Mutating a nanobody against ZapA

The starting design is a nanobody modelled against a mostly helical stretch of the cell division protein ZapA from Acetobacteraceae.

Target: MATVSIRINGHSYQVGCEDGQERHLQAMAQLVEKRVRHFRSLGFTNDNHLLALVALVMADEIEDLSQRVLPEATTAALQEAEYMRTRHDFTQSRLADLAERAESLATMIEQEYNEEAELPDASGMSSPGPISTS

Starting nanobody: QVQLQESGGGLVQAGGSLRLSCTTSGFTDRITLLSWFRQAPGEEREFVGAILPRRGSTYYADSVKGRFTISRDNAKNTFYLQMNSLKTEDTAVYYCAAYMPLEDPNDGTTYWGQGTQVTVSS

The predicted pose of the binder on its target:
């Protein structure tokens, strides 16, 4: 357990973090502080309202990025992965294709031992994982 | 590049009203903050007010609250400063500014207009 001192808008904060996270926490604080310094250089005053405004600007940037990512799909690599259901139809179809290709490879390996690929009874594909993050 | 152009400045008597316009062009969909500033001769530039263009939230300096209103027309890429109950101390060059974060999250930049003079006479 480590403690890191961060400085934002002229105030210091002591924040606990796991070992090895100190540099990352400082980098996050610098994202905020750089915006604070930028706005102060334009003529904003150094008060609590400035930090609130910076927080709102950053929140809007996050929401904008989320909206632009959602429709683009690429997802691909993963997504919709969608969620899919029936639904997950496109992604499910691709997963089935990948599973078929993997089974073909496994059958090639099993030919040395004279064994056949398994038959799925309930075919269970695992449910979507905890990927709800960036 | 974002470009900004102010208009609507001029001479007005104390107690009067004036509306400034700022038209933005370029990569305007990435702008996260639109602001008005002012600078009187011999003084530092002073924040007047701002709007977050996607949400419409506004924020004002205490010296202008209740008298000035910011609004926007995203379809025309224009935002406005409505100035009411003007006082002689509101005399200044008014600038609009647009803040846009860049690809590197440690970098953002502000684009400025050229300024428009507002003079409030008694």
């Amino acid at each position: 357990m480590a403690t890191v001192s961060i400085r934002i808008n002229g105030h210091s904060y002591q924040v606990g973090c796991e070992d090895g996270q100190e540099r990352h926490l400082q980098a996050m604080a610098q994202l905020v502080e750089k915006r604070v310094r930028h706005f102060r250089s334009l003529g904003f005053t150094n008060d609590n309202h400035l930090l609130a405004l910076v927080a709102l600007v950053m929140a809007d940037e996050i929401e904008d990025l989320s909206q632009r990512v959602l429709p683009e799909a690429t997802t691909a690599a993963l997504q919709e992965a969608e969620y899919m259901r029936t639904r997950h139809d496109f992604t499910q179809s691709r997963l089935a294709d990948l599973a078929e290709r993997a089974e073909s490879l496994a059958t090639m390996i099993e030919q040395e031992y004279n064994e056949e690929a398994e038959l799925p009874d309930a075919s269970g594909m695992s449910s979507p994982g905890p990927i709800s993050t960036s | 590049q974002v470009q900004l152009q102010e208009s609507g400045g001029g001479l007005v008597q104390a107690g009067g009203s004036l509306r400034l316009s700022c038209t933005t062009s370029g990569f305007t969909d990435r702008i996260t903050l639109l602001s008005w500033f002012r600078q009187a001769p011999g003084e530092e530039r002073e924040f007047v007010g701002a709007i977050l263009p996607r949400r419409g939230s506004t924020y004002y300096a205490d010296s202008v609250k209740g008298r000035f209103t910011i609004s926007r027309d995203n379809a025309k890429n224009t935002f406005y400063l409505q100035m009411n109950s003007l006082k002689t101390e509101d005399t200044a060059v008014y600038y609009c500014a647009a803040y846009m974060p860049l690809e590197d999250p440690n970098d953002g930049t502000t684009y400025w207009g050229q300024g428009t003079q507002v003079t409030v006479s008694s």

Numbering runs sequentially along each chain, without an antibody scheme. The nanobody's framework residues Phe37, Arg45, Phe47 and Trp112 gather around ZapA Ser41 to Phe44. Of its three binding loops, CDR1 covers a hydrophobic patch, CDR2 reaches the acidic ZapA Asp60, Glu63 and Asp64, and CDR3 lies by ZapA Lys34 and His38. All structures and outcomes here are computed, with no assay behind them.

1. What does L33D+N106P do? Leu33 in CDR1 rests on ZapA Phe39, Leu53 and Val57, while Asn106 in CDR3 grazes ZapA Leu31 and Lys34. Prediction: binding is greatly reduced, with no reliable pose. Burying a charge in a hydrophobic patch is a likely cause, though the proline may contribute.

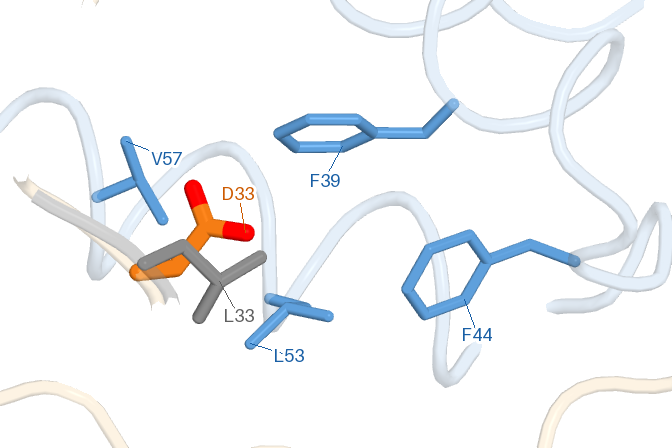
L33D beside ZapA Phe39, Leu53 and Val57, with the old side chain gray, the new one orange and target residues blue. The close-ups each come from a single predicted structure, whose polar contacts are dashed; the text goes by what most predictions agree on, which may be fewer bonds.

2. How does Y99L fare? Tyr99 in CDR3 lies against ZapA His38, Phe39 and Val57. Prediction: binding is reduced, and the nanobody's placement becomes uncertain. Leucine probably cannot fill the space as a flat ring does.

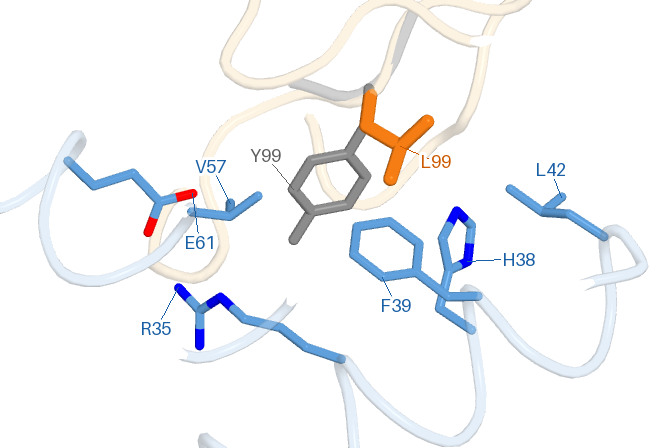
Y99L beside ZapA His38, Phe39 and Val57.

3. What about L52F? Leu52 in CDR2 touches ZapA Leu56. Prediction: binding is improved, making this the running best. The pose shifts, Phe52 spans ZapA Leu53, Leu56, Val57 and Asp60, and the nanobody's Thr32 also reaches the last two. The larger ring seems to cover the helix better.

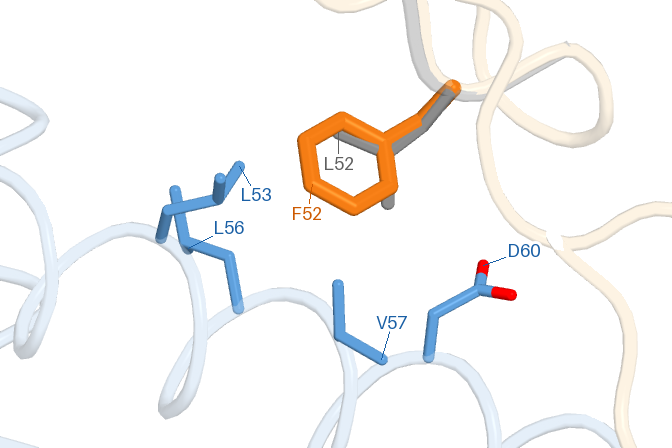
L52F beside ZapA Leu53, Leu56, Val57 and Asp60.

4. What follows from R55K+S57G+Y99D? In CDR2, Arg55 forms a salt bridge with ZapA Glu63 and Ser57 has no lasting contact; Tyr99 still meets ZapA His38, Phe39 and Val57. Prediction: binding is sharply reduced, and no dependable pose emerges. Trading the tyrosine ring for a charge is the main suspect, though it is not isolated.

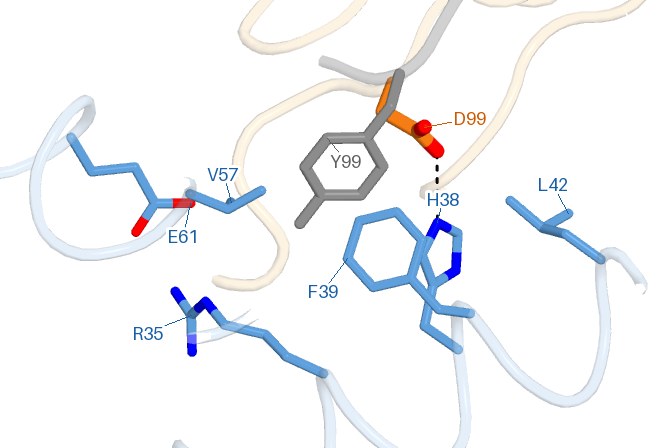
Y99D near ZapA His38, Phe39, Val57 and Glu61.

5. What does N106Q change? Asn106 now sits against ZapA Leu31. Prediction: binding is reduced. Gln106 keeps that contact and adds a backbone hydrogen bond to ZapA Lys34, while the nanobody's Thr32 loses ZapA Val57. These changes do not clearly explain the drop.

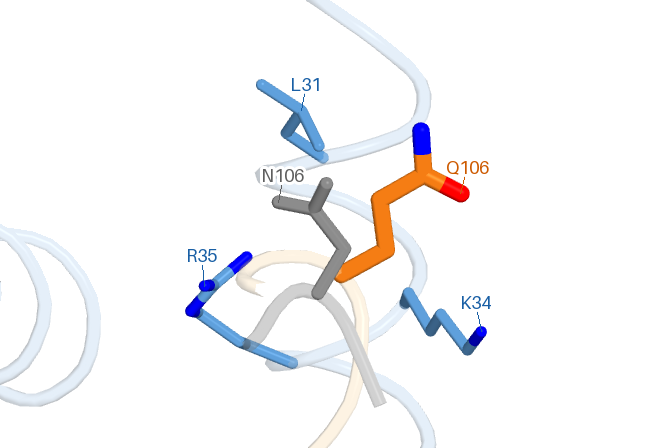
N106Q beside ZapA Leu31, Lys34 and Arg35.

6. How does L33I+P105A fare? Leu33 touches ZapA Phe39 and Leu53, and Pro105 in CDR3 makes a backbone hydrogen bond to ZapA Arg35. Prediction: binding is greatly reduced, leaving the pose unresolved. Isoleucine's branching may fit poorly, or losing proline may loosen the loop.

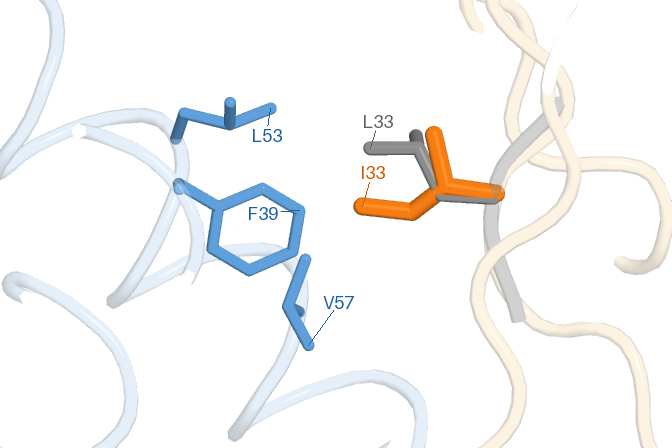
L33I beside ZapA Phe39, Leu53 and Val57.

7. What about N106D? This puts an acid in place of the amide touching ZapA Leu31. Prediction: binding is essentially unchanged, so the running best stands. Asp106 forms a salt bridge with ZapA Lys34, perhaps offset by packing lost at the nanobody's Thr32 and Arg45.

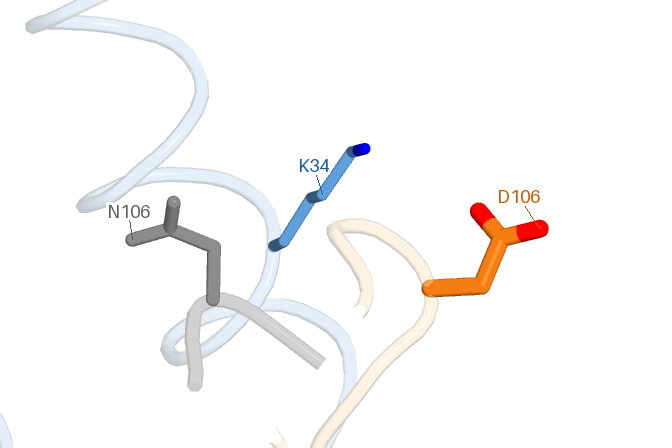
N106D beside ZapA Lys34.

8. What does Y99L do with Phe52 in place? Tyr99 again starts against ZapA His38, Phe39 and Val57. Prediction: binding is strongly reduced, with no trustworthy pose. Hydrophobicity alone appears insufficient here.

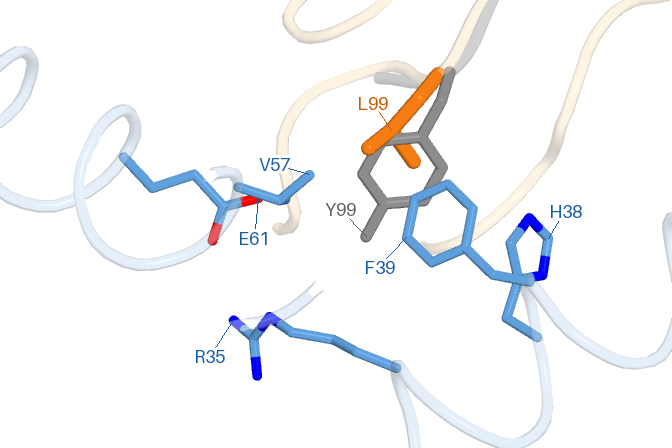
Y99L near ZapA His38, Phe39, Val57 and Glu61.

9. What follows from Y59H+P101M+G108F? Tyr59 in CDR2 hydrogen-bonds to ZapA His49 and touches ZapA Leu53; in CDR3, Pro101 and Gly108 skim ZapA Glu61 and His38, respectively. Prediction: binding is improved, and all three mutations carry forward. Met101 lies on ZapA Glu61 and Leu65, Phe108 covers ZapA Lys34, Arg35 and His38, and His59 has no stable contact. The nanobody's Tyr99 also gains a hydrogen bond to ZapA Glu61. Added CDR3 packing plausibly helps, but no single mutation can take the credit.

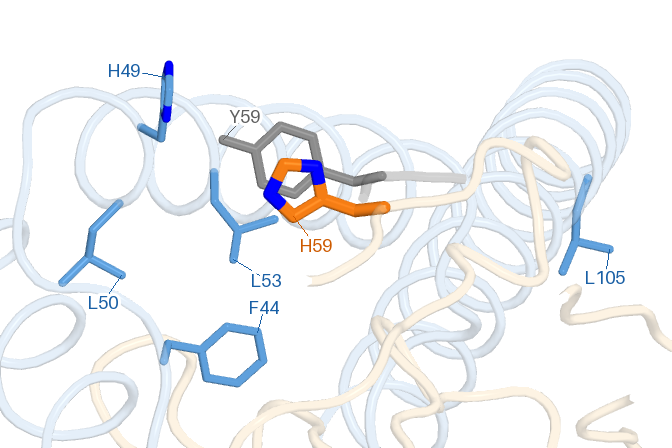
Y59H beside ZapA His49, Leu50 and Leu53.

10. How does Y99W+P105I fare? Tyr99 combines its ring packing with the bond to ZapA Glu61, and Pro105 contacts ZapA Arg35 and Leu65. Prediction: binding is reduced. Trp99 keeps the packing but lacks that bond, Ile105 trades ZapA Leu65 for Leu31, and CDR2 loses contacts with ZapA Asp60. Either bulkier residue may nudge the interface out of place.

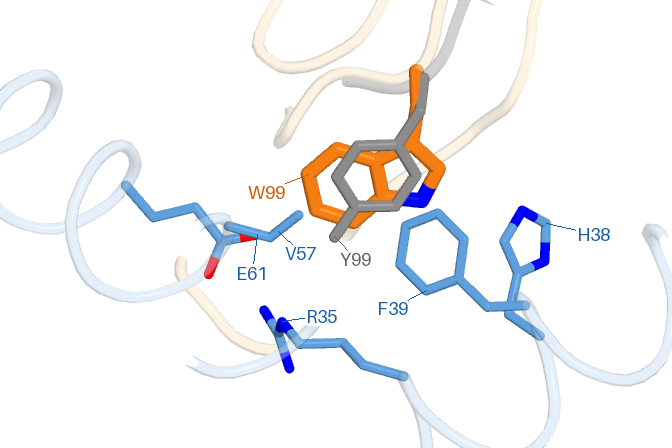
Y99W beside ZapA Arg35, His38, Phe39, Val57 and Glu61.

11. What does T32H+Y99I+T110L do? Thr32 in CDR1 touches ZapA Val57 and Asp60, Tyr99 bridges ZapA Phe39 and Glu61, and Thr110 in CDR3 hydrogen-bonds to ZapA His38. Prediction: binding is greatly reduced, without a settled pose. Losing the tyrosine fits earlier candidates, although either threonine could matter too.

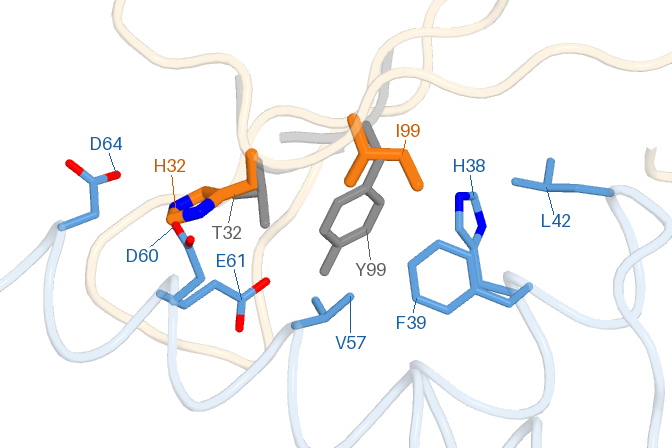
Y99I and T32H near ZapA His38, Phe39, Val57 and Asp60.

12. What about R54N+R55N? These CDR2 arginines form salt bridges with ZapA Asp60, Glu63 and Asp64. Prediction: binding is about unchanged, and the candidate is not kept. Asn54 hydrogen-bonds to ZapA Asp60, while Asn55 has no regular partner. The bridges may add little net benefit, since water competes for charged groups.

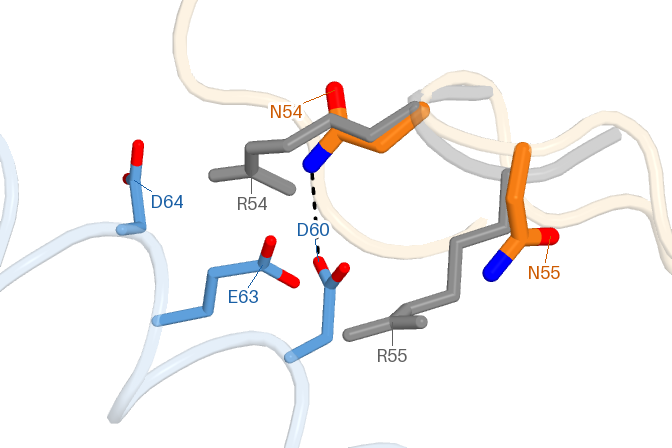
R54N and R55N beside ZapA Asp60, Glu63 and Asp64.

13. What follows from F52R+R55Y+T110Y? Phe52 covers the patch around ZapA Leu56, Arg55 pairs with ZapA Asp60 and Glu63, and Thr110 meets ZapA His38 and Leu42. Prediction: binding is heavily reduced, and the nanobody cannot be placed reliably. Charge on the hydrophobic patch or crowding by Tyr110 could be responsible.

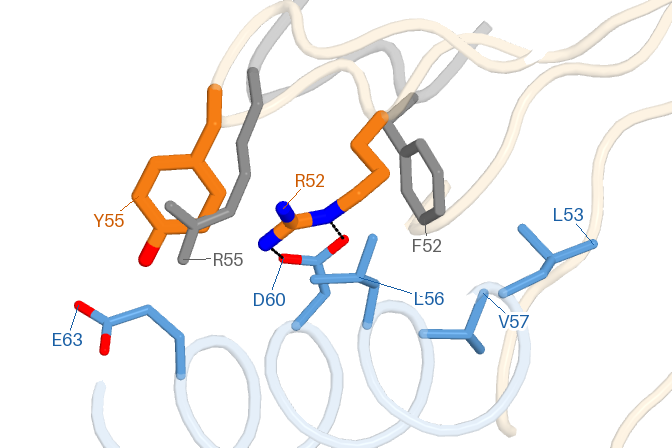
F52R and R55Y near ZapA Leu53, Leu56, Asp60 and Glu63.

14. How does M101R+L102A+N106D fare? In CDR3, Met101 touches ZapA Glu61 and Leu65, Leu102 has no consistent contact, and Asn106 meets ZapA Leu31 and Lys34. Prediction: binding is reduced. Arg101 keeps methionine's partners without forming a salt bridge, and Asp106 retains only the backbone bond to ZapA Lys34. Arginine may suit this spot less well, but the contacts leave the cause open.

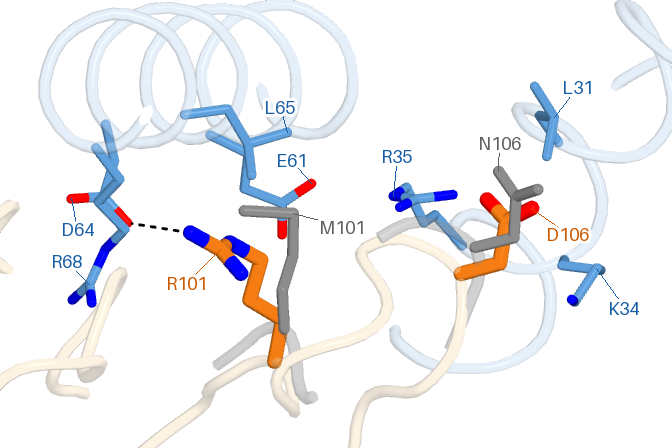
M101R and N106D near ZapA Leu31, Lys34, Glu61 and Leu65.

15. What does R30G+R55G do? Arg30 in CDR1 lies close to ZapA Arg68, while Arg55 pairs with ZapA Asp60 and Glu63. Prediction: binding is improved, giving a new running best. Gly30 brushes ZapA Asp64, Gly55 makes no lasting contact, and the nanobody's Arg54 gains packing against ZapA Glu63. Relief of charge repulsion may explain this, though neither mutation is tested alone.

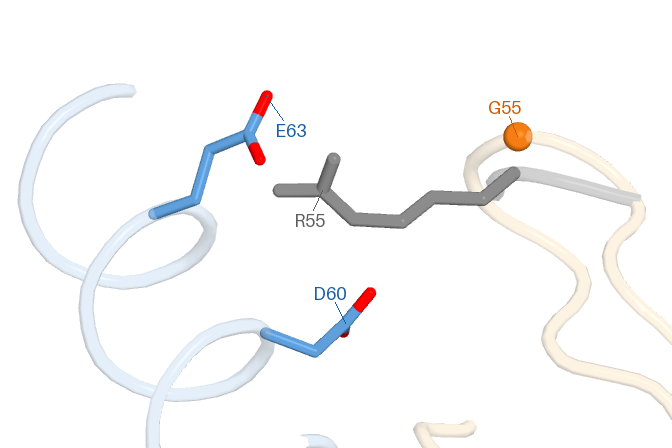
R55G beside ZapA Asp60 and Glu63.

16. What about F52L+H59Y+M101P, which restores three starting residues? Phe52 spans ZapA Leu53, Leu56, Val57 and Asp60, His59 grazes the first two, and Met101 covers ZapA Glu61, Asp64 and Leu65. Prediction: binding is greatly reduced. Leu52 keeps only ZapA Leu56 and Asp60, Pro101 only ZapA Glu61, and Tyr59 returns to ZapA His49. The lost hydrophobic coverage probably outweighs that regained contact.

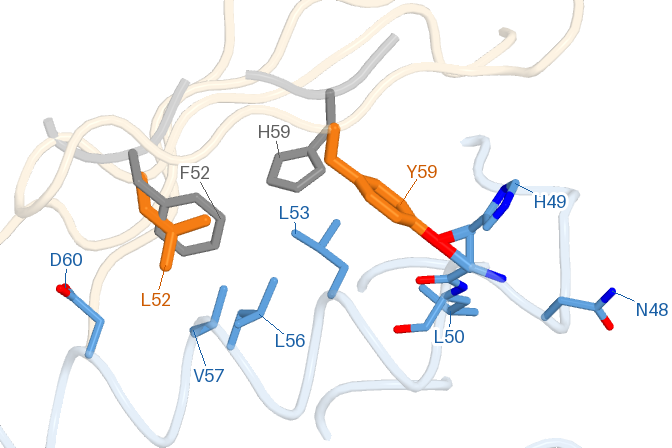
F52L and H59Y near ZapA His49, Leu53, Leu56 and Val57.

17. What follows from D29F+L33P+R54K? Asp29 in CDR1 skims ZapA Arg68, Leu33 touches ZapA Phe39, and Arg54 forms salt bridges with ZapA Asp60 and Asp64. Prediction: binding is sharply reduced, with no convincing pose. Proline may distort CDR1, though the other mutations cannot be excluded.

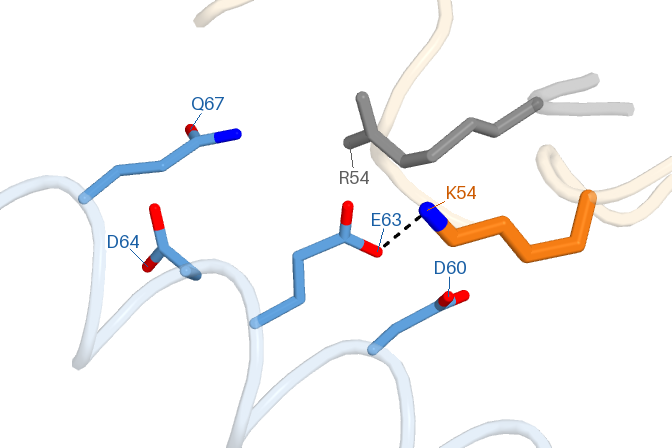
R54K beside ZapA Asp60, Glu63 and Asp64.

18. How does R54Y fare? Arg54 lies along ZapA Asp60, Glu63 and Asp64, pairing with both aspartates. Prediction: binding is strongly reduced. Tyr54 touches both and hydrogen-bonds to ZapA Asp64, while the nanobody's Phe52 loses ZapA Asp60. Because asparagine is tolerated here in an earlier pair, the ring's bulk may matter more than the missing charge.

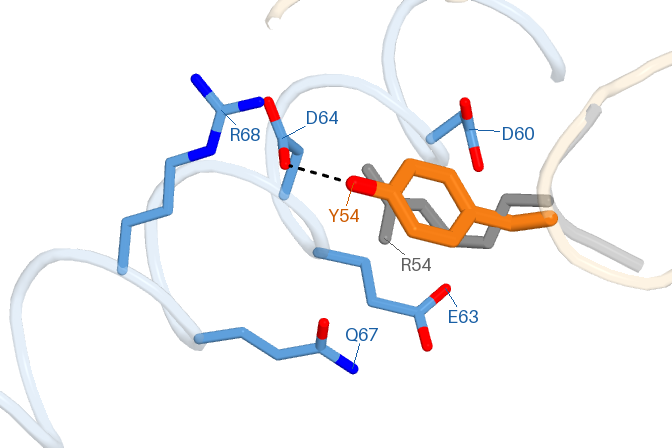
R54Y beside ZapA Asp60, Glu63 and Asp64.

The overall best is candidate 15, carrying R30G+L52F+R55G+Y59H+P101M+G108F. Its predicted binding is greatly improved over the start, and its modelled interface is moderately confident.

Final nanobody: QVQLQESGGGLVQAGGSLRLSCTTSGFTDGITLLSWFRQAPGEEREFVGAIFPRGGSTHYADSVKGRFTISRDNAKNTFYLQMNSLKTEDTAVYYCAAYMMLEDPNDFTTYWGQGTQVTVSS

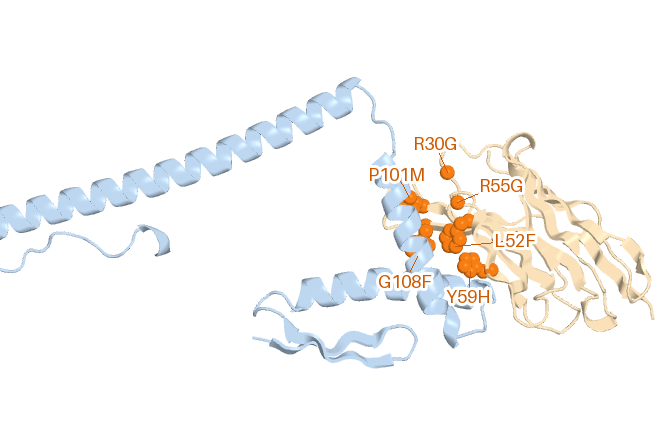
The final complex, with ZapA pale blue, the nanobody pale orange and side chains that differ from the start as orange spheres.

The predictions favor broad, well-fitted packing on ZapA's helices. The clearest evidence is for Phe52 over ZapA Leu53, Leu56 and Val57, and for Tyr99, whose ring meets ZapA His38 and Phe39 while it hydrogen-bonds to ZapA Glu61. The large nonpolar Met101 and Phe108 extend the nanobody's coverage, although their support comes from combined mutations. Its Leu33 also looks worth keeping, on similarly mixed evidence. The framework contacts around ZapA Leu42 and Phe44 persist but are never tested by mutation.

Facing ZapA's acidic patch, the predictions favor arginine or possibly a small polar residue at nanobody position 54, while Arg55 appears dispensable. They argue against replacing the nanobody's Tyr99 or putting tyrosine at its position 54 and, more tentatively, against charges on the hydrophobic patch or a positive side chain beside ZapA Arg68.